Designing a minibinder against an aspartate dehydrogenase domain-containing protein

The target was the aspartate dehydrogenase domain-containing protein of Enterocloster clostridioformis.

Target sequence: MERINQAGSESEAKLYVASGAIGGFDLMRAVRFGGLGDAEIHTTKNPHSLNGAPYLDGKELPEHQEQLVFKGSSREAIAGFPKNVNVAVSMALATLGVDETRVKISSCPGLEINIHDIRLNGDFGTIEIKVAVKPSEKNAKSSTLAAWSVLALLEKMSQTIML

Starting binder sequence: GFSMEQVAVYDVKEGDLDRDTLEEIYDDLGLSGWEPIGIVVNSDSPVFLPSLLRRGDTYAAVLYDNEESKIYVYKITRHH

Backbone model:
């Protein structure tokens, strides 16, 4: 019984990680052994989701014009857009790290979803992953893919053949 | 299989997620003492908070949405 209470902290050393708002992490981890040389994520969001970010220094993004807002390393993106780059951090950890992965962030007025475009290049060739998932009617602004990734993880853990 | 139901939504006080806020949510929903078994990649928090809890064949997922400053709670039940 005392081990169950202690297991919380020890189980945190072996915690399972659900993929959240994107997928393809198994592929990302695999291609590191295949000569992965370049990893980039381009995230496109509504300007209202990006306004207030430290990188913008109080400037508001245009309400009628799509634009590239940021281009840099994942480390720089974390500093500039700390509330908007969970996916970029996750990709960096799965691939080349925060200093060697590249991030682009675009603002698209009127956009009601987040769009993530991941590009991986190396000796294996090119892999492109695009995630553009509709919000749920109950959670119009939240990513339902993150919630579904929890179900997928639990199902995988319960199966003899773990995919 | 599994089924999932959203059982709660909370606003994050002052834009920060902390232990006290989580403890209130856990207590409010009867999740205190559940076993933490995982995290969901969701937040720029420098401390990964346990966000997947288990009690028997029932699970709870506590998901923080940075953009809305909200926490969504799902209850997940395993079916045989």
């Amino acid at each position: 019984m005392e081990r169950i209470n202690q297991a919380g902290s020890e189980s945190e050393a072996k915690l399972y990680v659900a993929s959240g708002a994107i997928g393809g992490f198994d592929l990302m981890r695999a291609v590191r052994f295949g000569g992965l040389g370049d990893a980039e994520i381009h995230t496109t969001k509504n300007p209202h989701s990006l306004n207030g970010a430290p990188y913008l220094d109080g400037k508001e993004l245009p309400e009628h014009q799509e634009q590239l807002v940021f281009k840099g390393s994942s480390r720089e993106a974390i500093a500039g857009f700390p509330k908007n780059v969970n996916v970029a951090v996750s990709m960096a950890l799965a691939t080349l790290g925060v200093d060697e992965t590249r991030v682009k962030i675009s603002s698209c007025p009127g956009l009601e979803i987040n769009i993530h475009d991941i590009r991986l290049n190396g000796d294996f060739g090119t892999i492109e992953i695009k995630v553009a998932v509709k919000p749920s009617e109950k959670n119009a602004k939240s990513s339902t893919l993150a919630a579904w990734s929890v179900l997928a993880l639990l199902e995988k853990m319960s199966q003899t053949i773990m995919l | 299989g599994f089924s999932m139901e959203q059982v709660a939504v909370y606003d994050v006080k002052e834009g920060d997620l902390d232990r006290d806020t989580l403890e209130e949510i856990y207590d409010d929903l009867g999740l205190s003492g559940w076993e933490p078994i995982g995290i969901v990649v969701n937040s720029d928090s420098p401390v990964f908070l346990p966000s997947l809890l288990r009690r028997g064949d029932t699970y709870a997922a506590v998901l923080y949405d940075n953009e809305e400053s909200k926490i969504y709670v799902y209850k997940i039940t395993r079916h045989h």

All structures and effects on binding described here were computed, so they are plausible estimates rather than measurements.

1. The first variant, Y72F, removed the hydroxyl from Tyr72, which lay in the binder's fifth strand and had no consistent contact with the target. It ranked level with the starting sequence, which remained the working design. Phe72 found no steady partner either, suggesting that the hydroxyl mattered little.

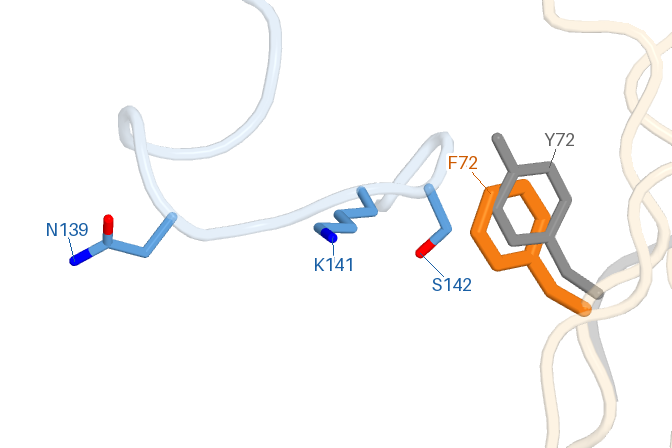
Y72F is shown with the old side chain in gray, the new one in orange, and target Asn139, Lys141 and Ser142 in blue. Throughout, dashed lines are the polar contacts of just the one model drawn; a bond that most other predictions lack is treated as absent in the text.

2. On the same strand, Y74F replaced a tyrosine that hydrogen-bonded to target Asn139 and rested against Ala147. The replacement was predicted to be tolerated, but was not kept. Phe74 retained the Ala147 contact without the hydrogen bond, so that bond was probably dispensable.

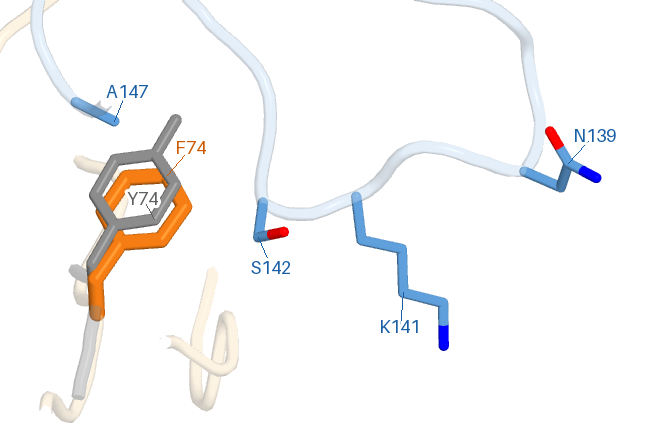
Y74F is shown with target Asn139, Lys141, Ser142 and Ala147.

3. V41A shortened a binder loop residue that touched target Ser19 and Ser90 and shared a backbone hydrogen bond with Ala18. The ranking hardly moved, and the working design kept valine. Ala41 gave up the packing but preserved the backbone bond, which may have been the more useful interaction.

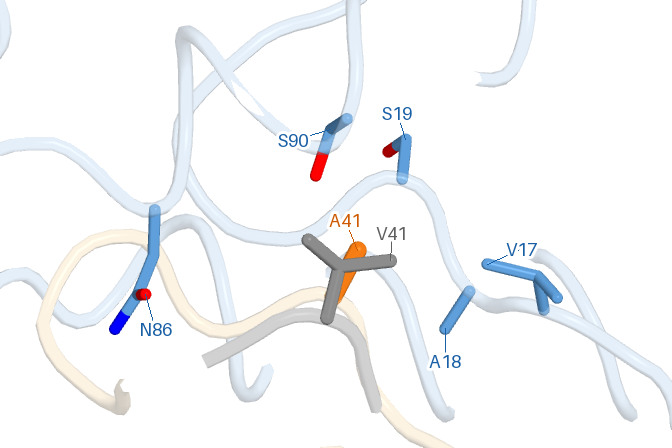
V41A is shown with target Ala18, Ser19, Asn86 and Ser90.

4. In the binder's second strand, I37T introduced a polar side chain where the backbone paired with target Tyr16. This variant ranked about the same and was set aside. Thr37 had no stable contact, and the binder shifted: its Gly38 and Val40 now paired with target Tyr16, while its Ile39 lost the backbone bonds to Tyr16 and Ala18. The new strand register apparently compensated for the old one.

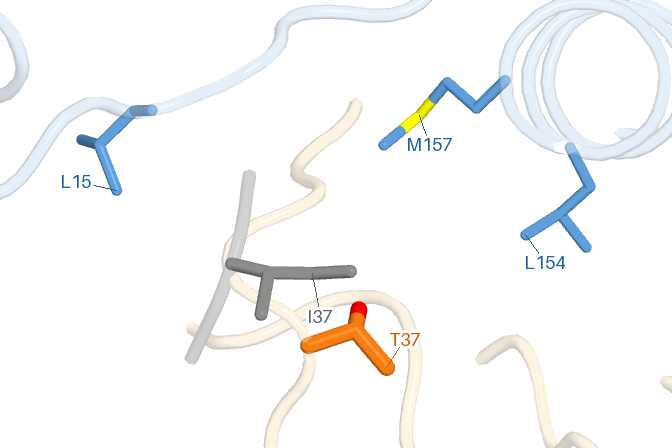
I37T is shown with target Leu15, Leu154 and Met157.

5. P36H replaced the neighboring binder proline, which only grazed target Ser11 and Leu15. The predicted effect was neutral, and proline stayed. His36 merely brushed Leu15, so the position seemed too peripheral for either side chain to contribute much.

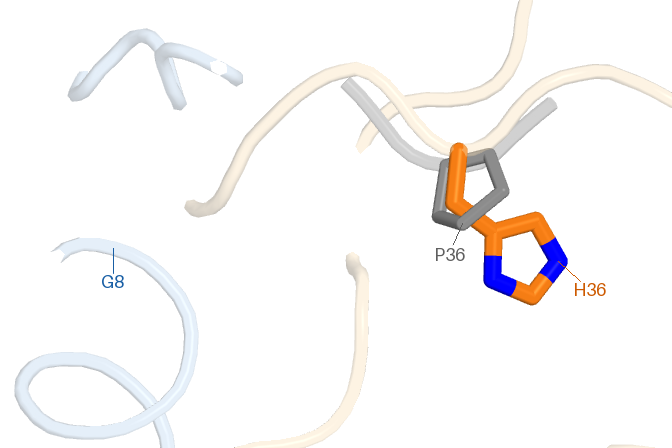
P36H is shown with target Gly8.

6. Leu52, in the binder's third strand, lay against target Val150, and L52M gave it a more flexible side chain. The variant ranked alongside the working design and was not adopted. Met52 reached target Ala18 and Leu153 as well as Val150, but binder Val40 lost its own contact with Val150. Hydrophobic packing may simply have been redistributed.

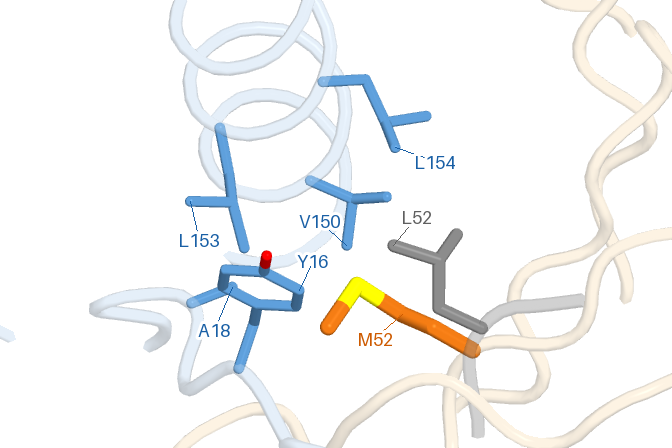
L52M is shown with target Ala18, Val150 and Leu153 among its neighbors.

7. E67Q neutralized a binder loop glutamate that had glancing contact with target Lys45, Ser49 and Asn114. It was predicted to be tolerated, leaving the working design unchanged. Gln67 only skimmed target Glu112 and Asn114, consistent with a charge that had been little involved in the interface.

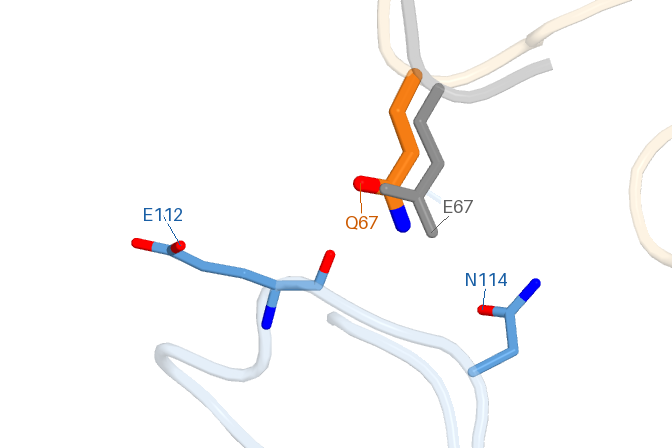
E67Q is shown near target Glu112 and Asn114, with the old binder superimposed on the new pose.

8. S43L put a bulky hydrophobic residue in place of a binder loop serine that lightly touched target Asn86. The ranking was essentially unchanged, and leucine was not retained. Leu43 also made only slight contact with Asn86, apparently finding no use for its extra bulk. Backbone bonds from binder Ile37 to target Tyr16, and from binder Ile39 and Val41 to target Ala18, disappeared; the contacts did not explain why this cost so little.

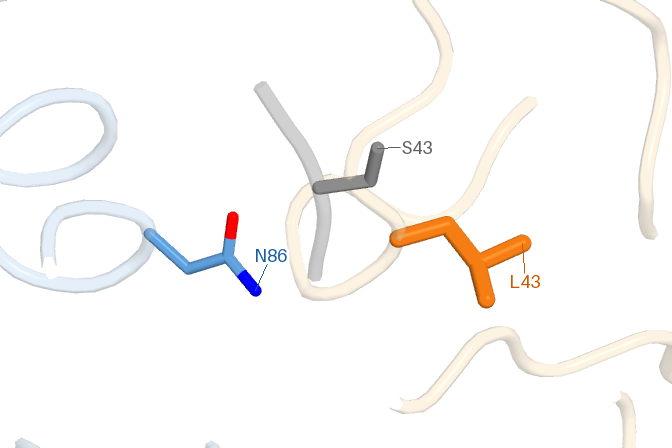
S43L is shown with target Asn86.

9. Binder Asn42 hydrogen-bonded through its backbone to target Asn86, and N42T placed a branched side chain at this loop position. The variant ranked no differently overall and was not carried forward. Thr42 had no lasting contact, while binder Tyr72 gained one with target Ser143, possibly offsetting the loss.

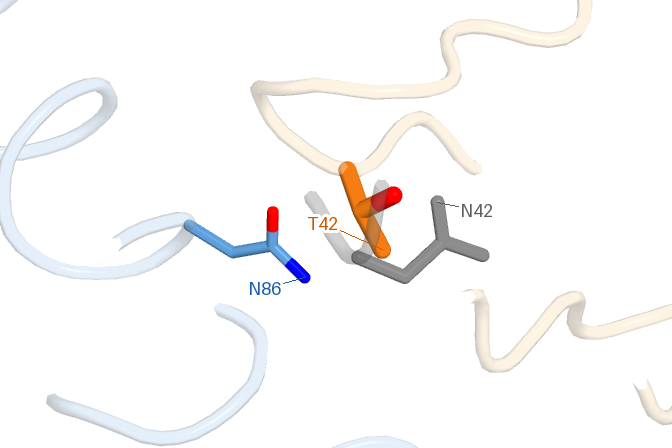
N42T is shown with target Asn86.

10. I39L moved the side-chain branch of a second-strand residue whose backbone paired with target Tyr16 and Ala18. The replacement was predicted to be tolerated, and the working design kept isoleucine. Leu39 preserved the pairing and added contact with target Leu15, suggesting that the backbone mattered more here than the exact hydrophobic shape.

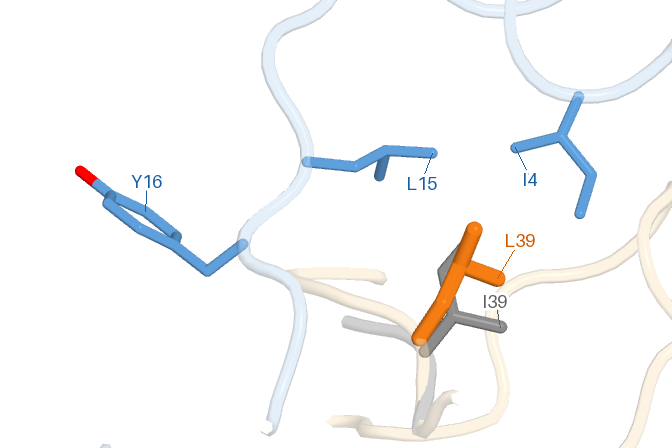
I39L is shown with target Ile4, Leu15 and Tyr16.

11. N66M substituted methionine for a binder loop asparagine that just reached target Lys83. It ranked on a par with the working design and was left out. Met66 lay more fully against Lys83, but packing against a flexible lysine probably offered little.

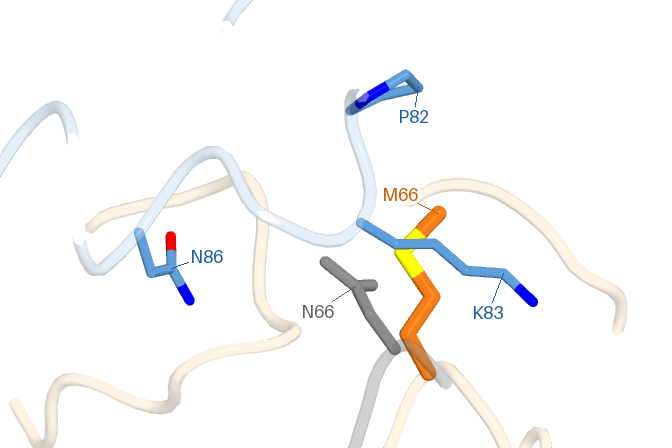
N66M is shown with target Pro82, Lys83 and Asn86.

12. S43D placed a negative charge at the binder loop position where serine grazed target Asn86. The variant ranked far higher and became the working design. Asp43 nestled against target Ala21 and Asn114, hydrogen-bonded to Asn114 and His116, and bonded through its backbone to Lys45. Nearby, binder Val41 gained contact with target Ile22. A carboxylate is a strong hydrogen-bond acceptor, and it likely anchored the loop in a polar site that neither serine nor leucine had engaged.

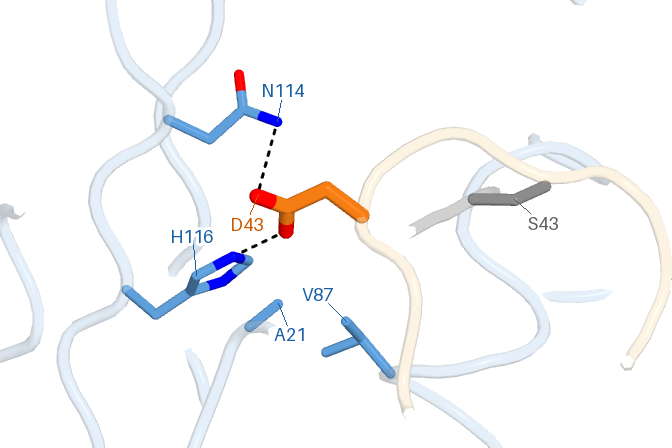
S43D is shown with target Ala21, Val87, Asn114 and His116, with the old binder superimposed on the new pose.

13. G15A added a methyl group to a binder loop glycine that had no regular contact with the target. It was predicted to be damaging relative to the Asp43 working design, so glycine stayed. Ala15 likewise had no steady partner, but binder Met4, Ile39 and Val41 lost contact with target Val150, Val17 and Ile22, respectively, even as binder Glu14 gained a salt bridge to target Lys83. The effect was presumably indirect, perhaps because the loop needed a backbone conformation accessible mainly to glycine.

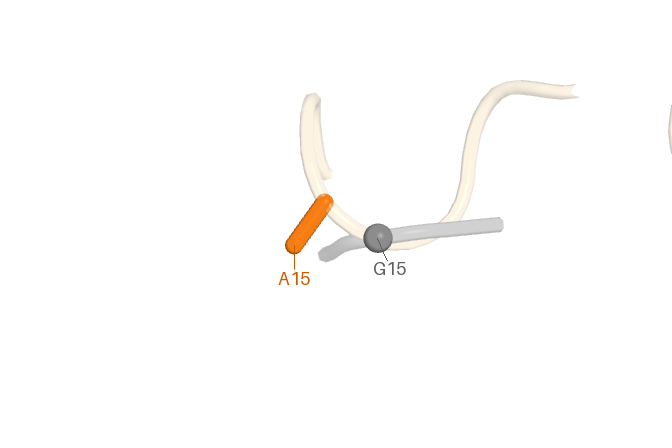
G15A is shown with no target residue near enough to be drawn.

14. D43A removed the binder carboxylate that hydrogen-bonded to target Asn114 and His116. This variant ranked far lower, and aspartate was retained. Ala43 made only faint contacts, including with target Ala21, Asn86, Val87 and His116, and binder Val41 lost its packing against target Ser19 and Ile22. The result supported the inference that aspartate's polar interactions held the loop in place.

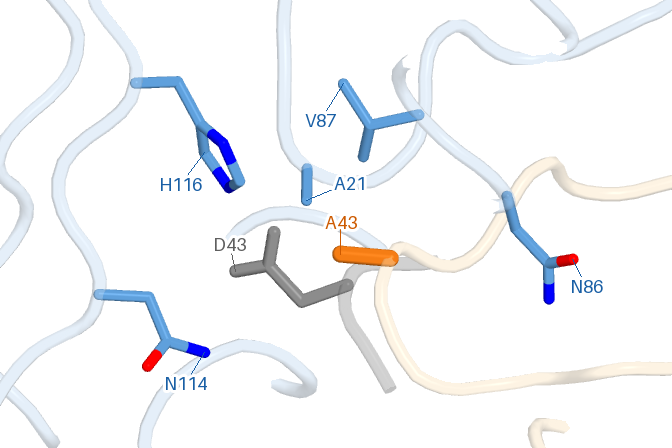
D43A is shown with target Ala21, Asn86, Val87, Asn114 and His116.

15. Y74M replaced the fifth-strand tyrosine, which in the working design now lay against target Lys141 and Ser142 and hydrogen-bonded to the Ser142 backbone. The replacement was predicted to be advantageous and was kept. Met74 touched the same residues without the hydrogen bond. Binder Met4, Ile39 and Phe48 gained contacts with target Ser142, Leu15 and Ser90, respectively, although some second-strand packing was lost. Since phenylalanine had been neutral in the starting design, methionine's flexibility seemed a likelier explanation than removal of the hydroxyl alone.

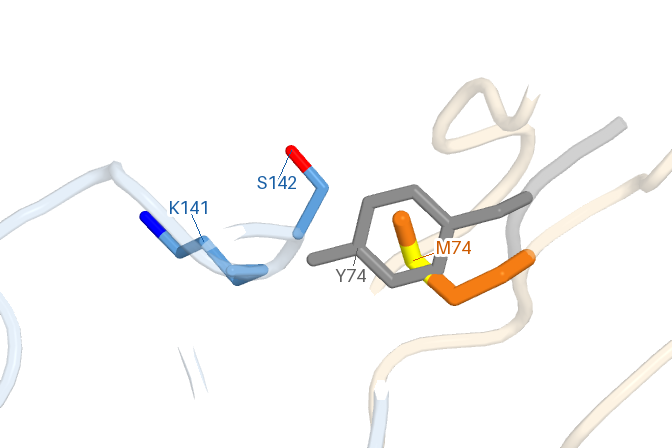
Y74M is shown with target Lys141 and Ser142.

The best design was S43D+Y74M. It ranked far higher than the starting binder, and its interface was predicted with confidence.

Final binder sequence: GFSMEQVAVYDVKEGDLDRDTLEEIYDDLGLSGWEPIGIVVNDDSPVFLPSLLRRGDTYAAVLYDNEESKIYVMKITRHH

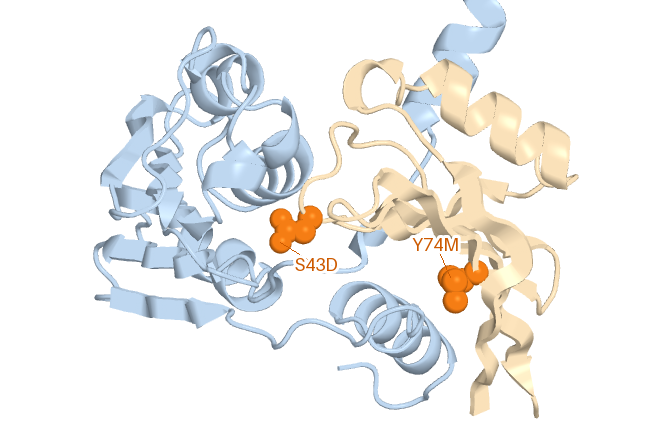
The final complex is shown with the target in pale blue, the binder in pale orange, and the S43D+Y74M side chains as orange spheres.

Above all, the predictions favored aspartate at binder position 43, hydrogen-bonded to target Asn114 and His116. In the final model, binder Asp44 extended this polar patch with a salt bridge to target Lys45. Flexible methionine was preferred over tyrosine at binder position 74, beside target Lys141 and Ser142.

The modelled interface also rested on backbone pairing of binder positions 37, 39 and 41 with the target stretch from Tyr16 to Ala21, where the side-chain replacements tried were tolerated, although threonine at 37 shifted the register. Hydrophobic and aromatic binder residues, including Phe2, Met4, Val40, Leu52, Tyr59, Leu63 and Ile76, covered the target helix from Ala146 to Ser158, while binder Phe48 lay along the helix from Val85 to Leu93. Of these, only Leu52 was varied, so their importance was inferred from structure. The predictions argued against giving up Asp43 or replacing Gly15 with alanine, and showed no benefit from the replacements tried at binder positions 36, 66, 67 and 72.